# Fitting a minibinder to the loops of an arsenate reductase

The target is an arsenate reductase from Planctomycetota, or possibly one domain of it. The site is made mostly of loops. One stretch holds a pair of cysteines, another is rich in glycine and proline, and several lysines and arginines lie in and around them.

Target sequence: MAANVDWYYHRKGCNTCTRMQALLEERGIVPKETESANKVRYDVDQALELVRGMNRLVAAKGKSVVDLNLKSGDVDQETLTKHLIGPSGKLRAPAIRKGKTLLIGFHETAFDEFLS

The starting design, a 91-residue helical minibinder: GEEEEDENDPEVSQEDFKEAFRIAYRKAKANPFKAKQMKEFKEWNDSDMQSFFVDIGGMPDAALRSLKKAGLSSARMRAIAAELYAELEAQ

Co-folded model of the target and the binder:
Amino acid sequence: MAANVDWYYHRKGCNTCTRMQALLEERGIVPKETESANKVRYDVDQALELVRGMNRLVAAKGKSVVDLNLKSGDVDQETLTKHLIGPSGKLRAPAIRKGKTLLIGFHETAFDEFLS
Amino acid sequence: GEEEEDENDPEVSQEDFKEAFRIAYRKAKANPFKAKQMKEFKEWNDSDMQSFFVDIGGMPDAALRSLKKAGLSSARMRAIAAELYAELEAQ
């Protein structure tokens, strides 16, 4: 059974996004939709709208990965913003939506589990 | 797709890169959220780094690509930015 990614958000010319693309290809995953961060940017409000209906947020920064349960209601907007928004004030890339799970950033080992 | 007529011909230099970082640093420091994110600078991925220069520093994507074509690797960009960050924080 091929795993499907509903939405893949990437920045062209980014080594991190190149590594994410390689992982998707190795797993045979074909995103249903793809958007370029070079053309489309999401501000804080738009990013928060993207997570409104998600059950889970997995965000990687450096070697750190957080895995947040969004159904419980325990995650406040400040915490969501901290993990969704990069130093530019816009949604971080790469980003992947698979069902009700949103993956932000890239961590090869941890994300391999979520994309298997 | 890099055959388009763009700003590759402009002499986009390492000094232009440094100036874009200084601009981005000063703008971001004026915003408490962005100032906190700069403390996590070492944890930024390449996309985080590029977005900082482009979206805050005012460096067009084409200019950043021209710097890479001129031999300023992502690793060198990161090293230069780290040195500037330390210098600016010391002021």

All structures and effects on binding here are computed, and none has been tested by experiment. Each variant is made from the current lead and compared with it. Target residues are always identified as such, and all others belong to the binder.

## Helices 2 and 3 at the target's loops

E43, at the end of helix 2, lies against target K61 and G62 and forms a backbone-to-backbone hydrogen bond with the latter. Would E43P hurt the binder's grip? Yes, predicted binding falls sharply, and the variant has no reliable modeled pose. Proline lacks an amide hydrogen and restricts the backbone, so it probably disrupts this close pairing of the two chains.

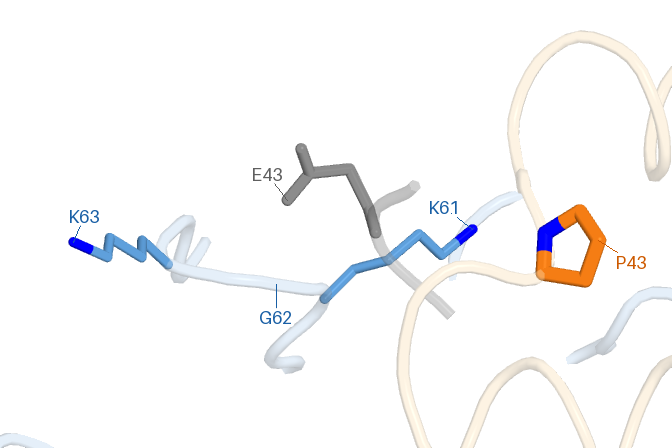
E43P, overlaid on the earlier pose near target K61, G62 and K63, with the old side chain gray, the new one orange and target residues blue. Dashes in these pictures mark polar contacts in a single prediction; the discussion ignores those that don't recur across predictions.

F53, in helix 3, makes no lasting contact with the target. Is F53L likely to be harmful? No, it is predicted to help, and it becomes the current lead. Leucine also stays clear of the target. Elsewhere, S74 gains a hydrogen bond to target N15, while S47 loses its bond to target R11 and D61 its salt bridge to target R41. The smaller side chain may let the binder's helices settle differently.

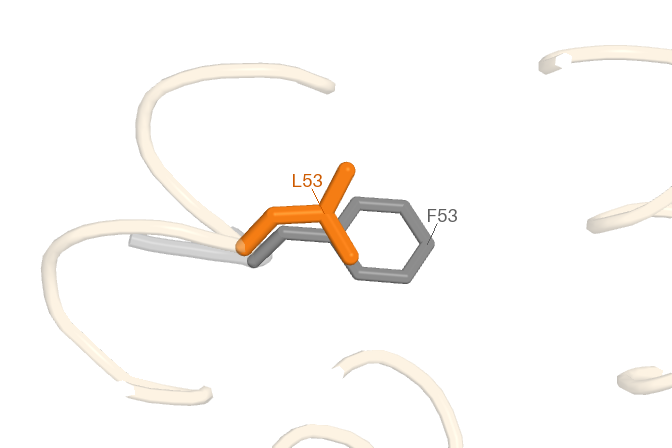
F53L, with no target residue near enough to be drawn.

I56, also in helix 3, rests on target S88. Does I56D leave binding unchanged? No, predicted binding goes up, and the edit is carried forward. Aspartate keeps that contact. K34 now touches target S88 too, D55 hydrogen-bonds to it, and S47 regains target R11, though D46 stops packing on target N15. A short acidic side chain may suit the serine and its basic surroundings.

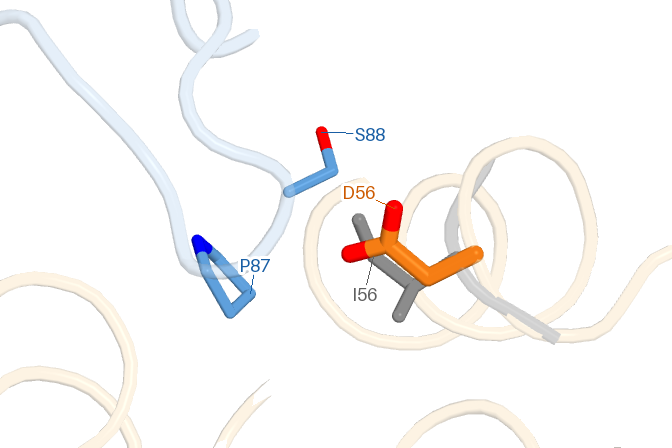
I56D beside target P87 and S88.

## Helix 4 and the cysteine loop

In the current lead, K68 of helix 4 only grazes target G13. Is K68A a gain-of-affinity substitution? No, predicted affinity is about the same, and the lead stays. Alanine has no lasting target contact, and the bond from S47 to target R11 disappears. The lysine seems to contribute little here.

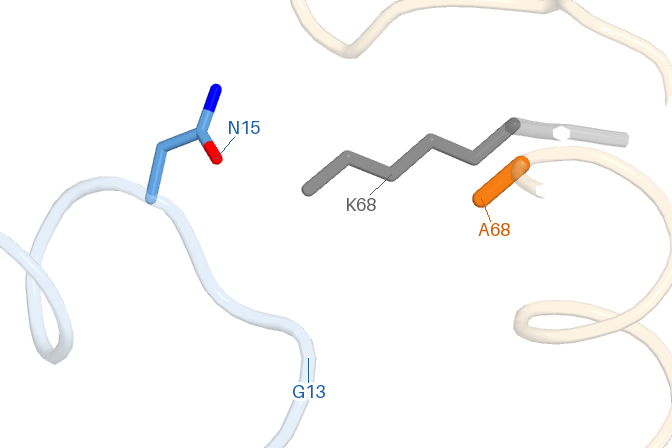
K68A near target G13 and N15.

Would K68Q, replacing the same lightly touching lysine, weaken the grip? No, binding should hold steady, so the lead is retained. Glutamine hydrogen-bonds to the backbone of target G13, but the bonds from D46 to target N15 and S47 to target R11 are lost. A new hydrogen bond need not improve the interface as a whole.

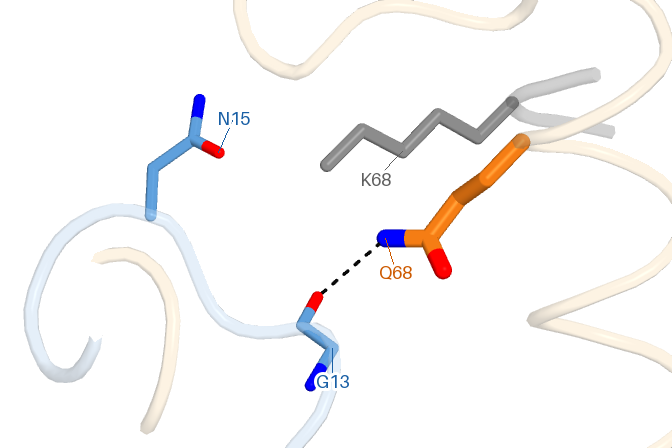
K68Q near target G13 and N15.

## The proline patch and the arginines

F52, in helix 3, packs against target P87. Is F52R likely to be harmful? Yes, the predicted loss is large, and no dependable pose emerges. Aromatic rings stack well on proline. Arginine probably gives up that fit while bringing positive charge to an already basic surface.

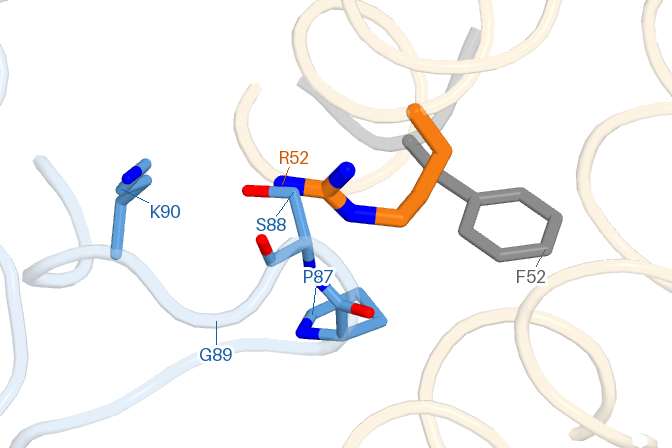
F52R, overlaid on the earlier pose near target P87, S88, G89 and K90.

F33, in helix 2, brushes target T81 and I85. Does F33M leave binding unchanged? Yes, roughly so in the model, and the edit is not kept. Methionine lies against target V44 and T81, apparently exchanging one modest nonpolar contact for another.

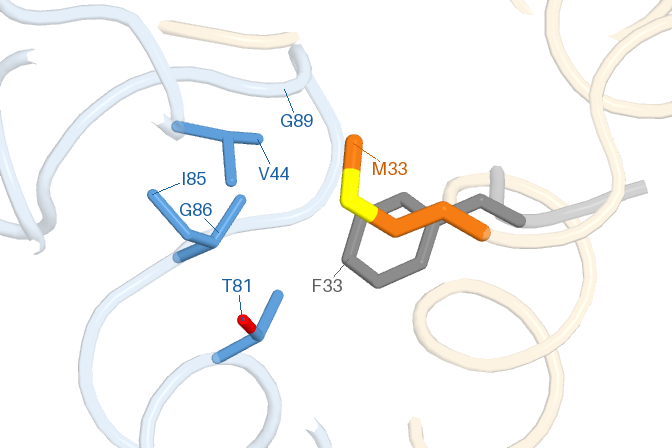
F33M among target V44, T81, I85, G86 and G89.

V54, in helix 3, makes only glancing contact with target R41. Is V54Q a gain-of-affinity substitution? No, it reduces predicted affinity and is dropped. Glutamine reaches target R11 with a hydrogen bond, but D46 loses its bond to target N15. Valine may matter more for the binder's own packing than for touching the target.

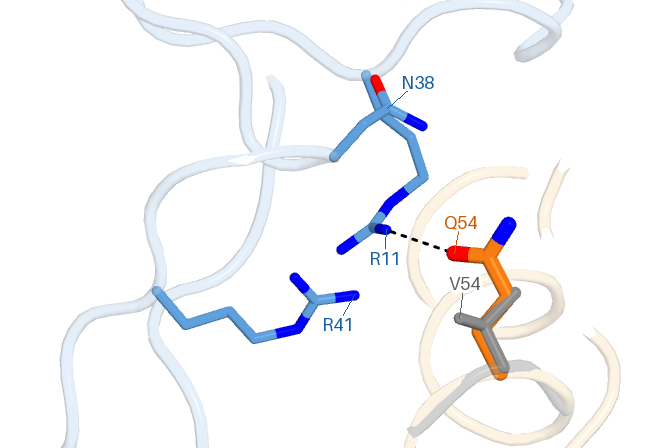
V54Q near target R11, N38 and R41.

Would V54D, putting an acid in place of that valine near target R41, hurt the grip? Yes, predicted binding is far weaker, with no credible pose. Although arginines are close by, both polar replacements fare worse than valine. This suggests a position that needs nonpolar character and tolerates charge especially poorly.

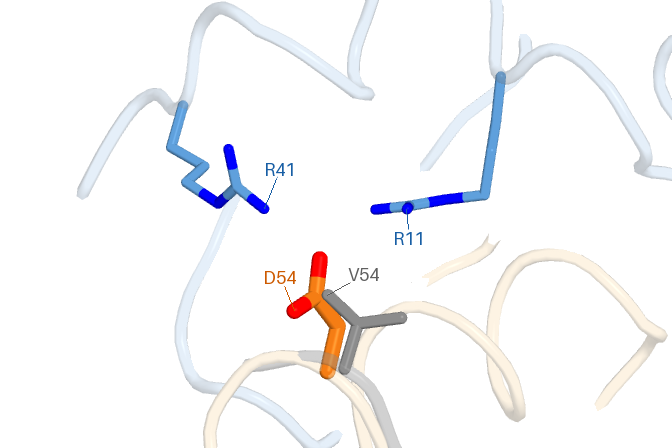
V54D, overlaid on the earlier pose near target R11 and R41.

## The center of the site and its rim

Q37, in helix 2, hydrogen-bonds to the backbone of target I85 and lies on target G86 and P87. The loop residue W44 also covers that proline. In helix 3, D46 bonds to target N15 and T16, while D48 touches target P87 and forms a salt bridge with target R92. Is Q37V/W44H/D46S/D48E likely to be harmful? Yes, severely so in the prediction, which yields no trustworthy pose. Disturbing so many central contacts at once may be too much, but no single edit can be blamed.

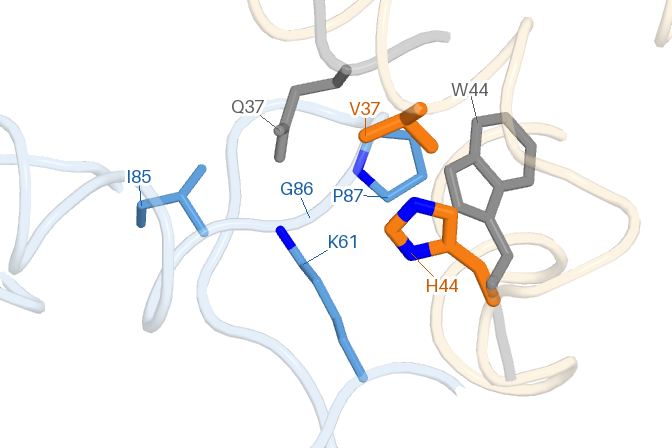
Q37V and W44H, overlaid on the earlier pose near target K61, I85, G86 and P87.

Does Q37K alone, changing the glutamine that meets target I85, G86 and P87, leave binding unchanged? Yes, predicted binding is about level, and the lead stays. Lysine preserves those contacts and adds a hydrogen bond to the backbone of target K82. It also brings its charge close to target K61, and repulsion may cancel the benefit.

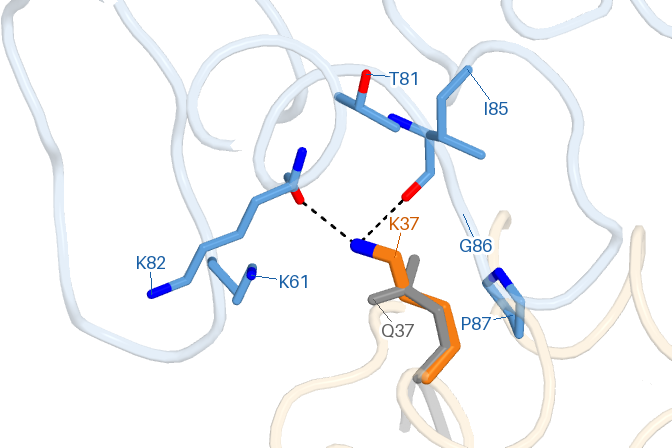
Q37K near target K61, T81, K82, I85, G86 and P87.

D56, in helix 3, sits against target S88. Is D56Q a gain-of-affinity substitution? No, predicted affinity drops steeply, and the model finds no reliable pose. Lost charge cannot be the whole reason, since the uncharged isoleucine supported a pose. Glutamine's greater reach might fit badly, but the contacts do not explain so large a change.

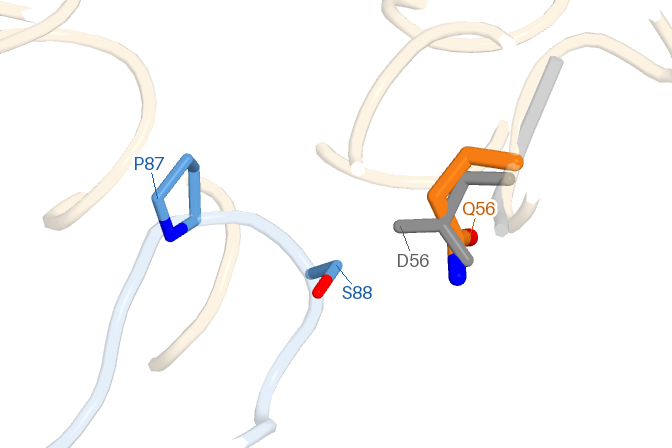
D56Q, overlaid on the earlier pose near target P87 and S88.

Would F52W, enlarging the helix 3 ring that rests on target P87, hurt the grip? No, binding should hold steady, and phenylalanine is retained. Tryptophan still covers the proline, although N45, D46 and S47 lose hydrogen bonds to target A93, N15 and R11, respectively. Set beside the arginine variant, this suggests that an aromatic face matters more than its exact size.

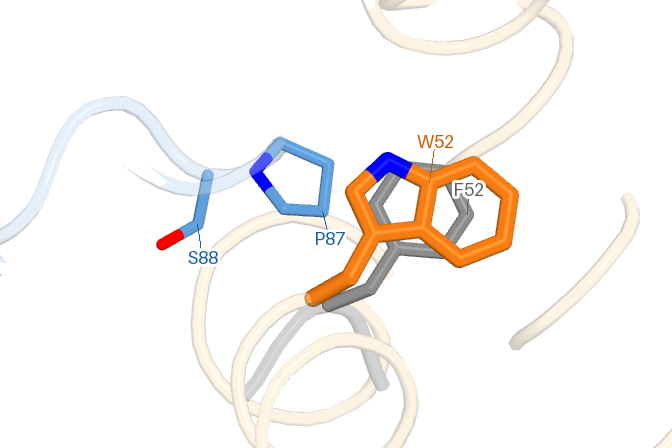
F52W beside target P87 and S88.

## Across the binding face

In helix 2, Q37 meets target I85, G86 and P87, and E43 lies on target K61 and pairs with the backbone of target G62. S51 in helix 3 just reaches target R11 and S88, while K69 in helix 4 has no lasting target contact. Is Q37I/E43D/S51H/K69R likely to be harmful? No, it is predicted to be beneficial and becomes the current lead.

I37 trades a hydrogen bond for packing along target I85, G86 and P87. D43 keeps the glutamate's contacts, and R69 stays off the target. H51 lies against target R11 and R41, hydrogen-bonding to the former. Q50 gains a bond to target R11 and D55 packs on target R41, while S47 loses its bonds to target R11 and A93, and D56 leaves target S88. Fuller packing at positions 37 and 51 is a plausible cause, but none of the edits is tested alone.

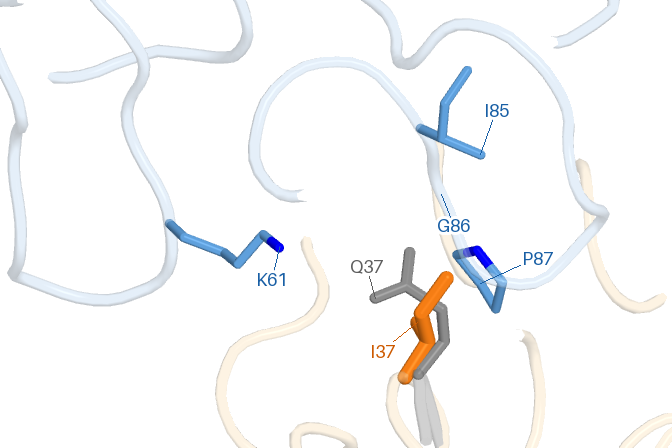
Q37I near target K61, I85, G86 and P87.

K34, in helix 2, leans on target S88. Does K34L leave binding unchanged? Yes, the prediction hardly moves, and the edit is set aside. Leucine makes the same contact, and D56 returns to target S88. The lysine's charge appears dispensable.

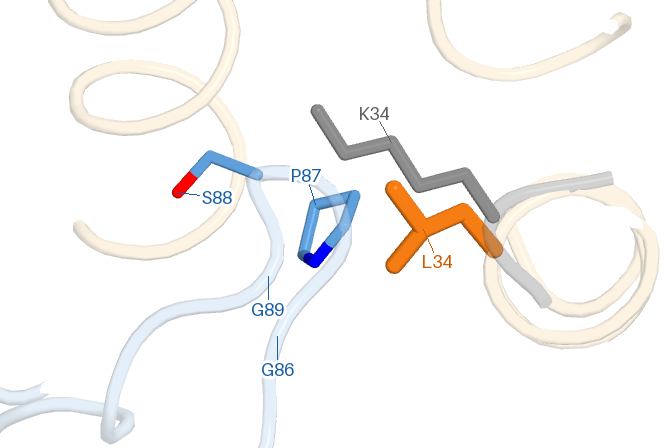
K34L beside target G86, P87, S88 and G89.

E2, in the opening loop, forms a salt bridge with target K39, as E40 in helix 2 does with target K61 and D61 in helix 4 with target R11. K34 touches target S88. Is E2K/K34M/E40A/D61N a gain-of-affinity change? No, predicted affinity declines, and the lead stands. K2 and A40 lose touch with the target, N61 holds target R11 by a hydrogen bond instead, and M34 shifts to target G89. D46 rearranges along target C14, N15 and T16, and D55 stops packing on target R41. The lost salt bridges are a likely cause, though their separate effects are unknown.

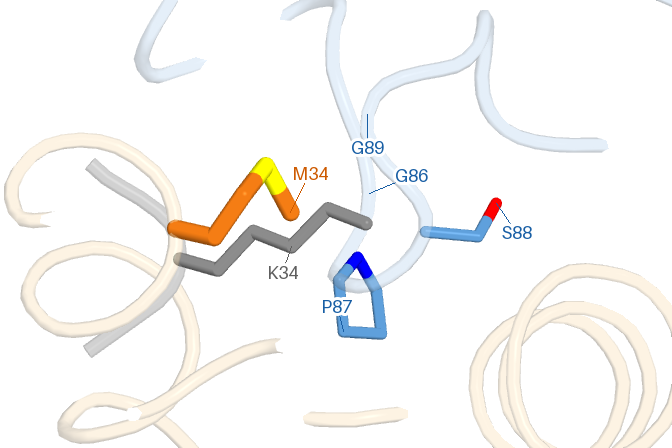
K34M beside target G86, P87, S88 and G89.

F33 in helix 2 now packs on target I85, and the loop residue N45 touches target T16 and bonds to the backbone of target A93. H51 in helix 3 engages target R11 and R41, and K68 in helix 4 bonds to the backbone of target G13. Would F33I/N45D/H51S/K68A hurt the grip? Yes, predicted binding weakens greatly, and the variant is discarded.

D45 gains a salt bridge with target R92 in place of asparagine's contacts. I33 and S51 only skim the target, and A68 loses contact. S47 swaps packing on target A93 for a hydrogen bond, while D46 and Q50 lose bonds to target T16 and R11, respectively. K68A was neutral in an earlier lead, which points toward the other edits without singling one out.

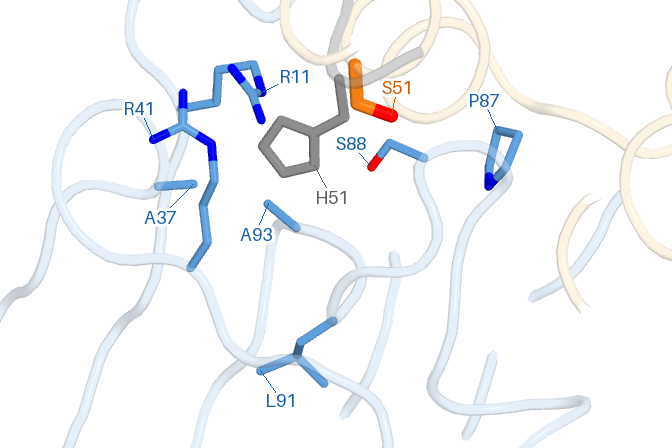
H51S among target R11, A37, R41, P87, S88, L91 and A93.

## What this target wants from a binder

The best design carries F53L, I56D and Q37I/E43D/S51H/K69R. It is predicted to bind far better than the starting design, with a confidently modeled interface.

Its sequence: GEEEEDENDPEVSQEDFKEAFRIAYRKAKANPFKAKIMKEFKDWNDSDMQHFLVDDGGMPDAALRSLKRAGLSSARMRAIAAELYAELEAQ

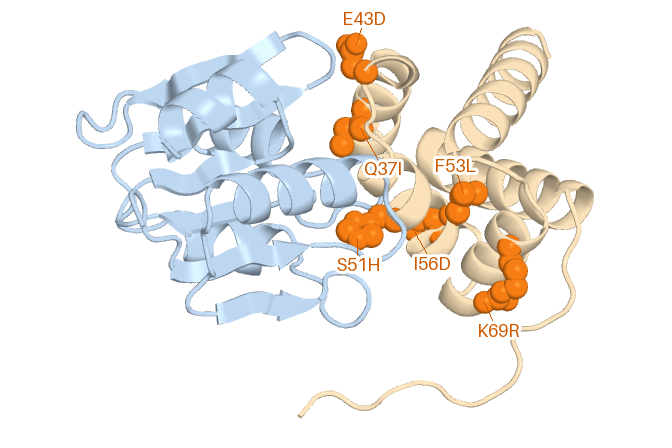
The final complex, with the target pale blue, the binder pale orange and side chains that differ from the start as orange spheres.

The predictions favor covering target P87 with nonpolar side chains: I37, W44 and an aromatic ring at position 52. They also favor acids facing the target's basic residues, with E2 at target K39, E40 at target K61, D48 at target R92, D55 at target R41 and D61 at target R11. N45, D46, Q50 and H51 supply hydrogen bonds around the cysteine loop and target A93. Much of this support comes from modeled contacts and grouped edits, so individual contributions remain uncertain.

Single edits favor leucine at position 53, valine at 54 and aspartate at 56, while positions 33, 34 and 68 allow some freedom. The predictions argue against proline at 43, where the backbone pairs with target G62, and against arginine at 52, polar residues at 54 and glutamine at 56. They also discourage removing several salt bridges together, or adding a polar contact at the expense of those around it.